# Tuning a minibinder against a bacterial SUI1 domain-containing protein

The target is a SUI1 domain-containing protein from bacteria.

Target sequence: MSKNKKNRDGVVFSTNPDFEYDYQQDETIATLPPQQQDLRVQLDKKARGGKKVTLITGFVGQDEDLQTLGKTLKNKCGVGGSAKDNEIMIQGDFRDKVMQVLLDLGYKAKKAGG

Starting binder: SLYDFGGLTLQEAYRLMRRLFKEAEKEKGRPFDRKDVEEFIDEVMKRVPEEDKDWAERVARGLRYKLFNQ

The predicted pose of the binder on its target:
């Protein structure tokens, strides 16, 4: 007797839970090294009251590392700001200073907008 | 659409791309090498709406780094 010959050469994919080994830690995004980031620095004219803010976008990584970078930028600029949702906001127009600090830290960055 | 990255957080978009990647690897029936990964990313980019391509490219950098440290 032939052993389960199939005329259509079908290979049945497993229906077992062995597919569940795609684990969640493989799906957590890692913070890219500065050299592999591609940051944008721009003036955000939508700030309330017409006040200028410098917006840094494009960060790829964890919020803790974003907040660390945000703290560095705030300290170097001497102003307030926030770091959240892969964006950093620095009070005032500090585009040139932010670019200098980012490049000195090894980030790839360019001015955007305009 | 499965390729609508708009409105997702970075982590959510990364999970979507990882899911698409694992499905593509499963369909091919072998682990992807570097060339396969770049072809996969190109196919995803073709299907992503124009306004989301910069976002999707950043997520793709996350994928490359996870797989190749690059």
């Amino acid at each position: 007797m032939s052993k389960n010959k199939k005329n259509r050469d079908g290979v049945v994919f497993s229906t077992n839970p062995d597919f569940e080994y795609d684990y969640q830690q493989d799906e957590t995004i890692a913070t890219l090294p500065p050299q592999q980031q591609d940051l944008r620095v721009q003036l955000d004219k939508k700030a309330r009251g017409g006040k200028k803010v410098t917006l840094i976008t494009g960060f790829v990584g964890q919020d803790e590392d974003l907040q660390t970078l945000g703290k560095t930028l705030k300290n170097k600029c001497g102003v307030g700001g926030s770091a959240k949702d892969n964006e950093i906001m620095i009070q005032g127009d500090f585009r040139d200073k932010v670019m200098q600090v980012l490049l000195d830290l090894g980030y790839k960055a360019k001015k955007a907008g305009g | 659409s499965l390729y609508d990255f708009g409105g997702l957080t970075l982590q959510e978009a990364y999970r979507l791309m990882r899911r698409l990647f694992k499905e593509a690897e499963k369909e091919k029936g072998r682990p992807f090498d570097r060339k396969d990964v770049e072809e996969f990313i190109d196919e995803v980019m073709k299907r992503v709406p124009e306004e989301d391509k910069d976002w999707a490219e950043r997520v793709a950098r996350g994928l490359r780094y996870k797989l190749f440290n690059q």

All structures and binding outcomes here are computed predictions, not measurements.

## 1. Candidate Y65M

Q: Would Y65M bind less well than the template, our best design so far?

A: No, it is predicted to bind about as well, and the starting binder remains the template. In helix 3, binder Tyr65 rests against target Ala30, Leu32 and Pro33. Methionine keeps the latter two, and new hydrogen bonds in a shifted pose may offset the lost contacts.

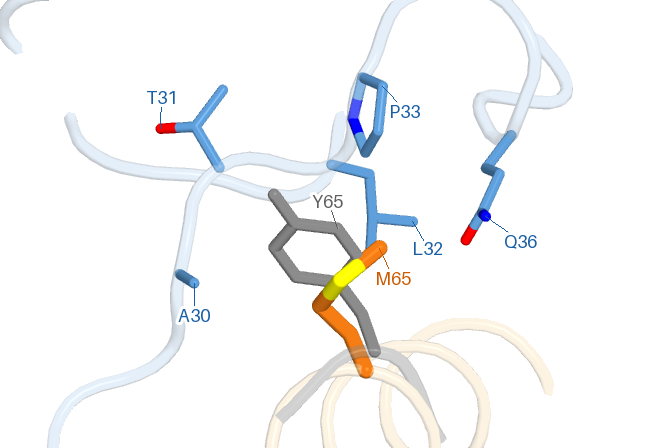
Y65M, with the old side chain gray, the new one orange, and target residues including Ala30, Leu32 and Pro33 blue. Only one of the repeated predictions is pictured each time, with dashes for its possible hydrogen bonds; some don't hold up in repeat predictions, and the text doesn't count them.

## 2. Candidate R61F/Y65A

Q: What happens to binding with R61F/Y65A?

A: Predicted binding drops sharply, and no reliable pose emerges. The binder gives up both Arg61's salt bridge to target Asp38 and Tyr65's ring, so the blame cannot be divided.

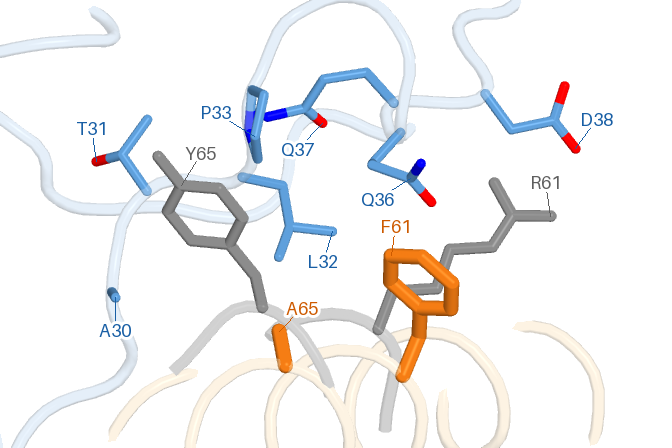
R61F/Y65A beside target Leu32, Pro33 and Asp38.

## 3. Candidate R61Y/Q70T

Q: Would R61Y/Q70T bind any differently from the template?

A: Yes, far more weakly in the prediction, with its placement uncertain. The binder's terminal Gln70 only grazes target Gln36. An aromatic ring may fit poorly at binder position 61, though neither candidate tests that alone.

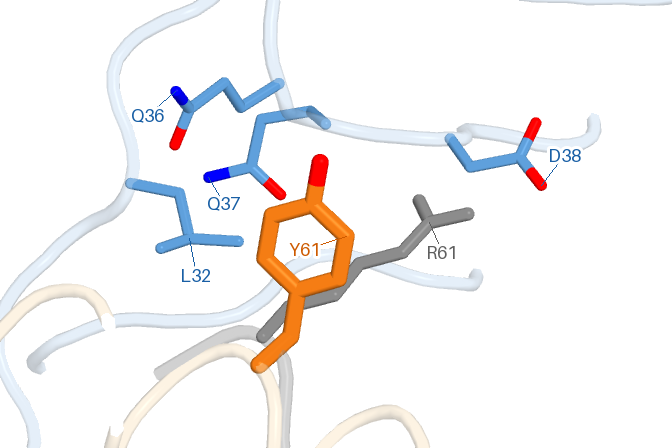
R61Y beside target Leu32, Gln36 and Asp38.

## 4. Candidate L10Y

Q: What is the predicted effect of L10Y?

A: Negligible, so the template stays. In helix 1, binder Leu10 meets target Ile29, Val60 and Asn86. Tyrosine keeps the two hydrophobic partners, which may be enough.

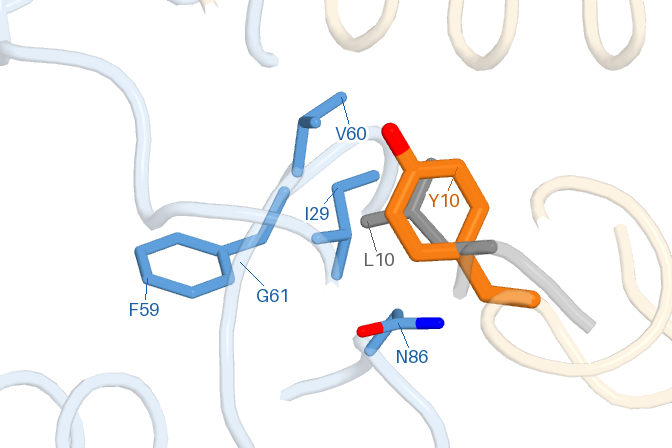
L10Y beside target Ile29, Val60 and Asn86.

## 5. Candidate Y14V

Q: Does Y14V hurt or help?

A: It badly hurts predicted binding, leaving no trustworthy pose. Binder Tyr14, in helix 1, lies along target Glu27, Thr28 and Ile29. Valine is probably too short to cover this stretch of loop.

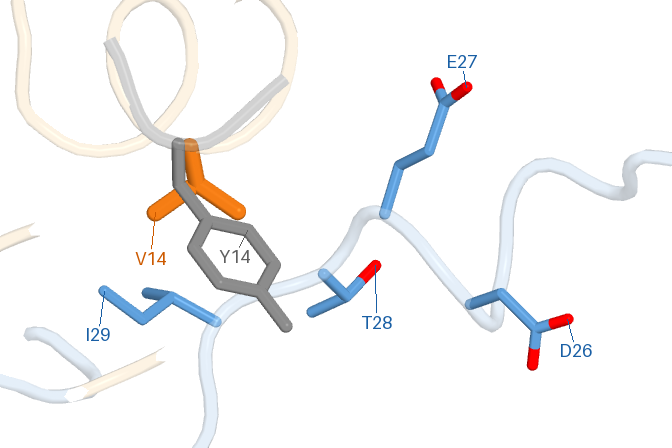
Y14V overlaid on the template's pose, beside target Glu27, Thr28 and Ile29.

## 6. Candidate R58Y/R61I

Q: Would R58Y/R61I bind less well than the template?

A: No, it is predicted to bind better and becomes the template. In helix 3, binder Tyr58 keeps arginine's contacts with target Gly58 and Val60. Ile61 gives up the salt bridge to target Asp38 and brushes Leu32 and Val60. Less polar side chains may suit this patch, though neither mutation earns separate credit. Elsewhere, binder Arg19 gains a salt bridge to target Glu27, and binder Lys66 a hydrogen bond to the backbone of target Thr28.

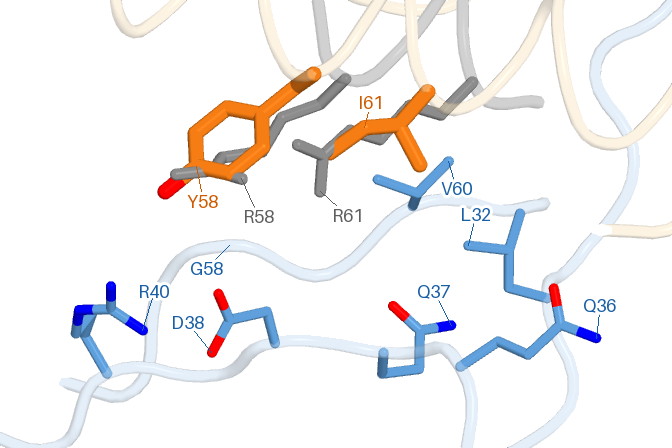
R58Y/R61I beside target Leu32, Asp38, Gly58 and Val60.

## 7. Candidate R18Y/Y65Q

Q: If we introduce R18Y/Y65Q, what happens?

A: Predicted binding falls steeply, with no dependable pose. Binder Arg18, in helix 1, hydrogen-bonds to the backbone of target Asp26, while binder Tyr65 covers a largely nonpolar patch. Either loss could be responsible.

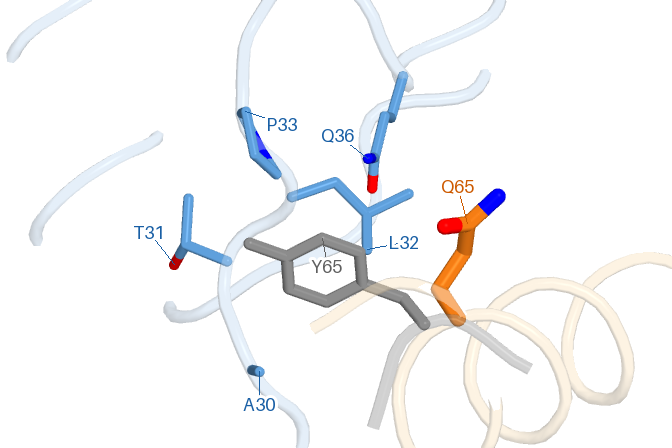
Y65Q beside target Ala30, Leu32 and Pro33.

## 8. Candidate R18K/K66T

Q: Would R18K/K66T change binding?

A: Yes, it is predicted to be much weaker, and the pose is unresolved. Binder Lys66, in helix 3, hydrogen-bonds to the backbone of target Gln25 and Thr28, probably beyond threonine's reach. Replacing binder Arg18 could matter just as much.

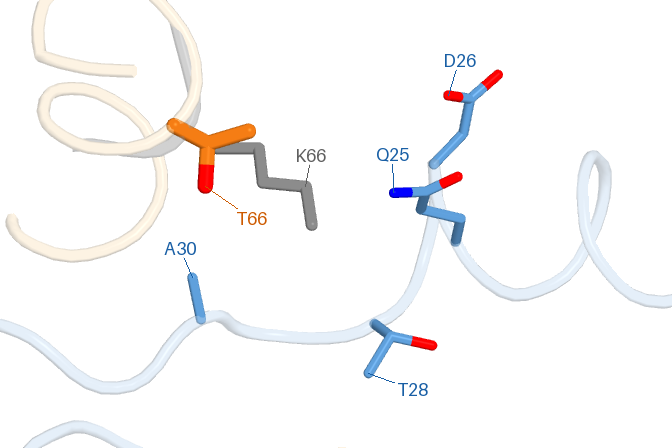
K66T overlaid on the template's pose, beside target Gln25 and Thr28.

## 9. Candidate K66M

Q: Which word describes the predicted consequence of K66M?

A: Decline. Methionine settles against target Ile29 and Ala30, but its side chain cannot donate lysine's hydrogen bonds. Binder Asn69 also loses a bond to target Gln36. The new packing, and a bond from binder Tyr58 to target Asp38's backbone, apparently fail to compensate.

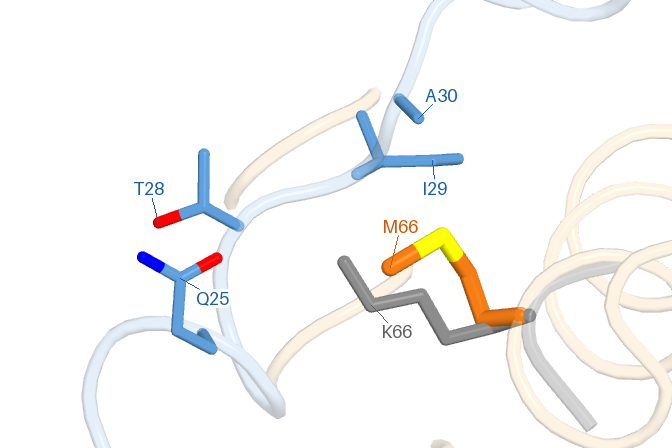
K66M beside target Gln25, Thr28, Ile29 and Ala30, with the template overlaid on the new pose.

## 10. Candidate K22Q/G62I

Q: Does K22Q/G62I help or hurt?

A: It hurts greatly in the prediction, and no clear pose forms. Glutamine removes the charge that pairs binder Lys22, in helix 1, with target Glu27. Replacing helix 3's Gly62 with isoleucine may also crowd target Ile29 and Val60.

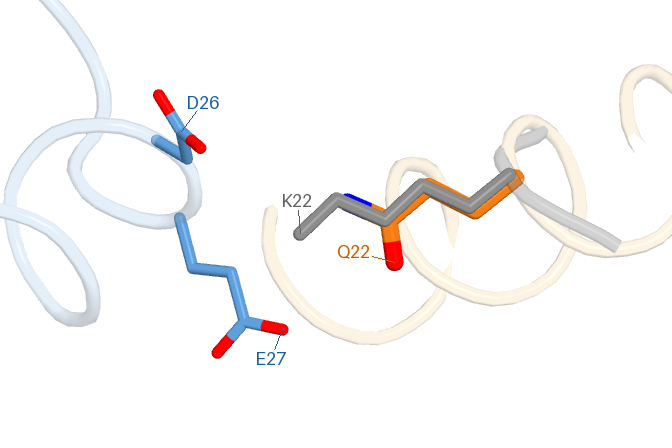
K22Q overlaid on the template's pose, beside target Asp26 and Glu27.

## 11. Candidate Y58S/K66I

Q: Would Y58S/K66I bind less well than the template?

A: Yes, far less well by prediction, without a credible pose. Serine offers little surface to target Gly58 and Val60, and isoleucine cannot replace lysine's bonds to the target backbone. Both may contribute.

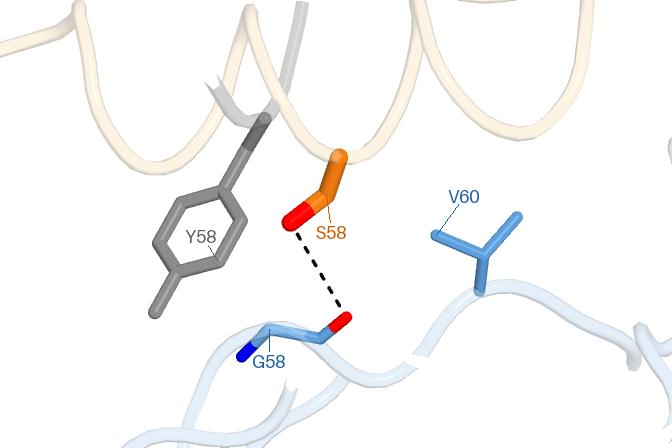
Y58S beside target Gly58 and Val60.

## 12. Candidate K22R

Q: What happens to binding with K22R?

A: Predicted binding increases, and this candidate becomes the template. Arginine keeps the salt bridge to target Glu27 and adds packing against it and Tyr23, plausibly through its broad, flat guanidinium group. Binder Tyr58 also gains hydrogen bonds to target Asn86 and the Phe59 backbone.

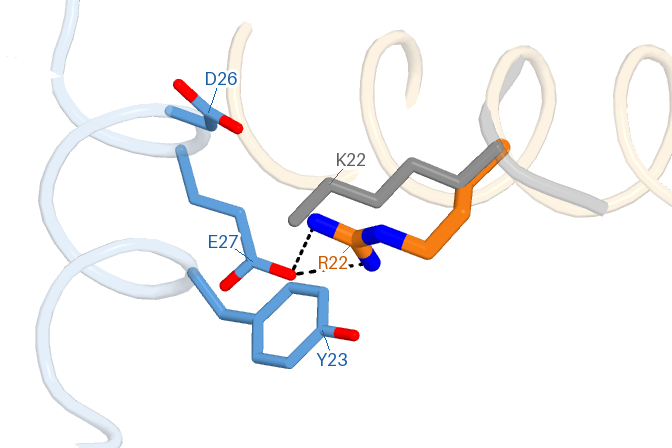
K22R beside target Tyr23 and Glu27, with the earlier binder overlaid on the new pose.

## 13. Candidate R18K/Y65Q

Q: Would R18K/Y65Q bind any differently from the template?

A: Yes, it is expected to bind far more weakly, and cannot be placed reliably. Lysine keeps the charge facing target Asp26 but alters the bonding geometry, while glutamine takes the ring away from target Leu32 and Pro33. Their effects are not separated here.

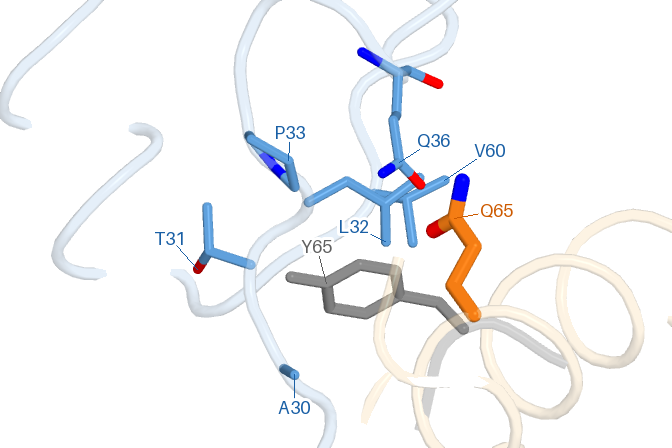
Y65Q overlaid on the template's pose, beside target Ala30, Leu32 and Pro33.

## 14. Candidate R19K

Q: What is the predicted effect of R19K?

A: Decline. Binder Arg19, in helix 1, forms a salt bridge with target Glu27, whereas lysine finds no lasting partner, perhaps for lack of reach. The pose moves, and binder Tyr58 loses its bonds to target Phe59 and Asn86.

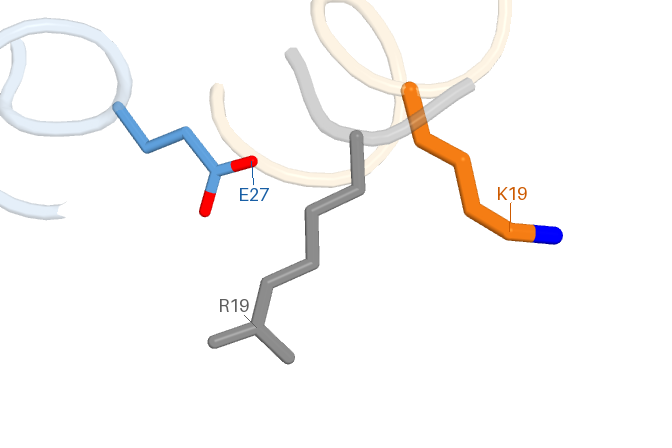
R19K beside target Glu27.

## 15. Candidate Q11R/N69A

Q: Does Q11R/N69A hurt or help?

A: It severely hurts predicted binding, leaving the pose in doubt. Binder Gln11, in helix 1, hydrogen-bonds to the backbone of target Glu27 and Ile29, while Asn69, in the binder's tail, only skims target Gln36. Q11R is thus the likelier cause, but is not isolated.

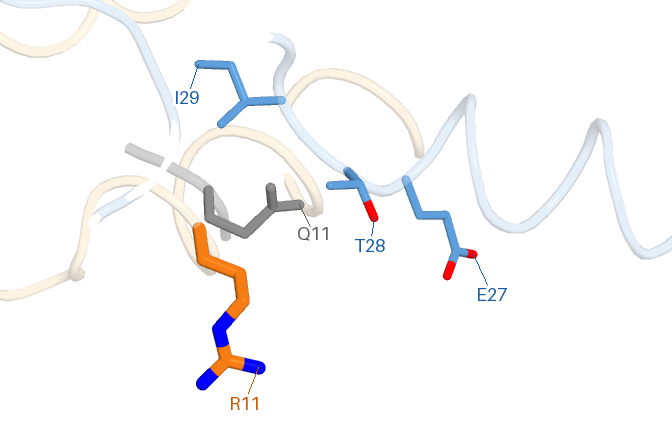
Q11R beside target Glu27, Thr28 and Ile29.

## 16. Candidate W55K

Q: Would W55K bind less well than the template?

A: No, it is predicted to bind better and becomes the template. Binder Trp55, in helix 3, hardly reaches target Asn86, and lysine makes no consistent contact. Binder Ile61 now sits against target Val60, but backbone bonds to target Asp26 and Phe59 from binder Tyr14 and Tyr58 disappear. The contacts do not readily explain the gain.

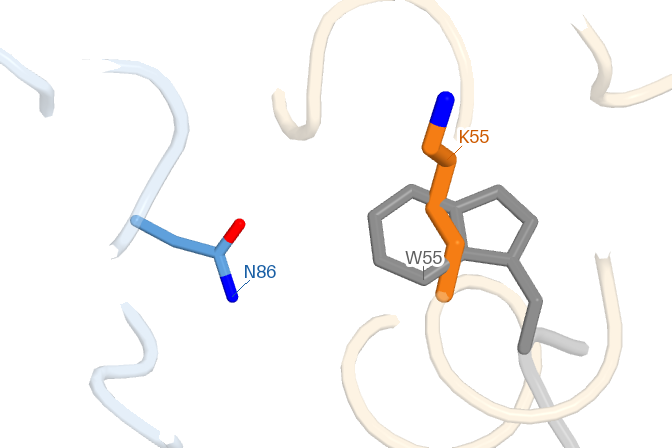
W55K beside target Asn86.

## 17. Candidate R15Y

Q: If we introduce R15Y, what happens?

A: Predicted binding decreases greatly, with no convincing pose. Binder Arg15, in helix 1, lies against target Glu27 and forms a salt bridge with it. Tyrosine's lack of charge or its rigid bulk may be the problem.

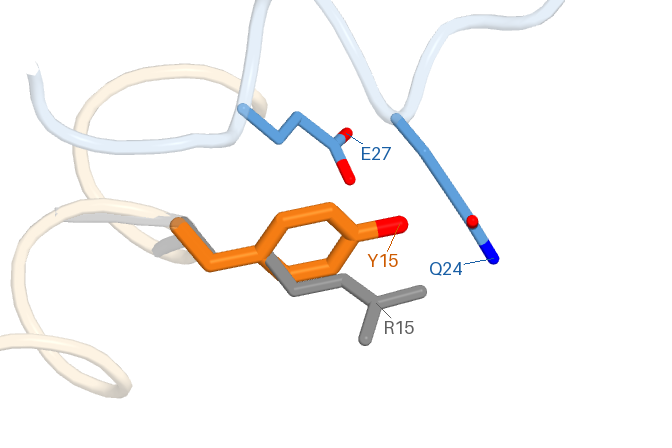
R15Y overlaid on the template's pose, beside target Gln24 and Glu27.

## 18. Candidate Q11N

Q: Would Q11N change binding?

A: Yes, modelled binding is far weaker. The shorter amide keeps the backbone bond to target Ile29, loses the one to Glu27 and finds target Gln62. The binder shifts, and its Arg15 and Arg19 lose their salt bridges, suggesting that glutamine's length helps align helix 1.

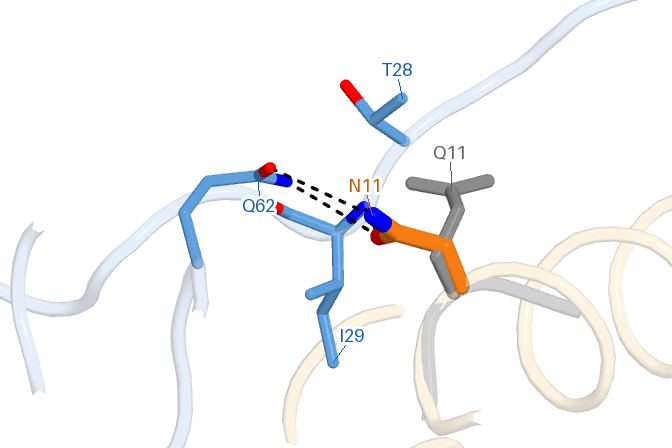
Q11N beside target Thr28, Ile29 and Gln62, with the template overlaid on the new pose.

## 19. Candidate R18K

Q: Which word describes the predicted consequence of R18K?

A: Decline, and a large one, with no reliable pose. Binder Arg18 lies against target Asp26 and Glu27 and bonds to the Asp26 backbone. Lysine keeps the charge, so arginine's shape and bonding seem to matter. This mutation could also account for the earlier pairs containing it.

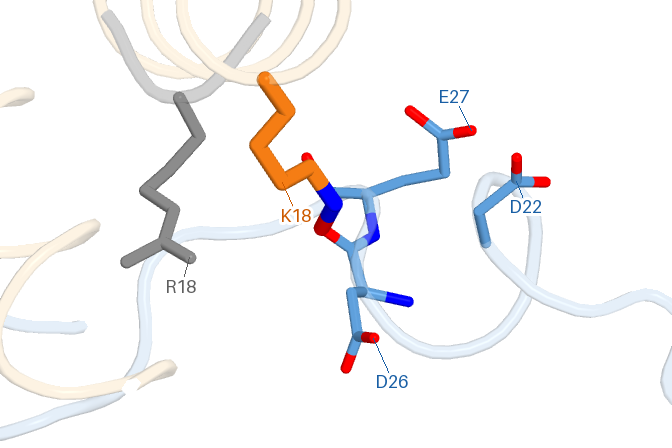
R18K beside target Asp22, Asp26 and Glu27.

## What this target wants

The best design is candidate 16, which carries K22R/W55K/R58Y/R61I. It has a confidently modelled interface and is predicted to bind far better than the start.

Final binder: SLYDFGGLTLQEAYRLMRRLFREAEKEKGRPFDRKDVEEFIDEVMKRVPEEDKDKAEYVAIGLRYKLFNQ

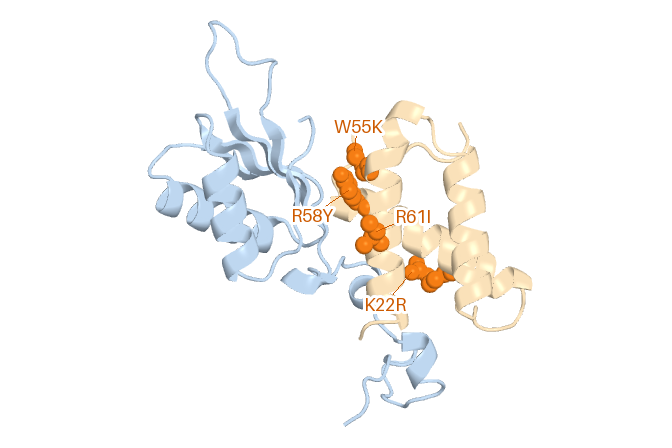
The final complex, with the target pale blue, the binder pale orange and the mutated side chains as orange spheres.

On binder helix 1, the predictions favor arginines at 15, 18, 19 and 22, gathered around the target's acidic Asp26 and Glu27. They also favor glutamine at 11 to bond to the target backbone and tyrosine at 14 to lie along it. Position 10 accepts leucine or tyrosine.

On helix 3, they favor Tyr58 and Ile61 together against target Val60, and lysine at 66 for hydrogen bonds to the target backbone. Position 65 suits a sizeable packing residue, tyrosine or methionine, over target Leu32 and Pro33. Lysine is preferred to tryptophan at 55, for unclear reasons.

The predictions argue against shortening binder residues 11 or 14, putting tyrosine at 15, or making 66 hydrophobic, and more tentatively against aromatics at 61. Charge alone appears insufficient near the acidic patch, since arginine outperforms lysine at 18, 19 and 22.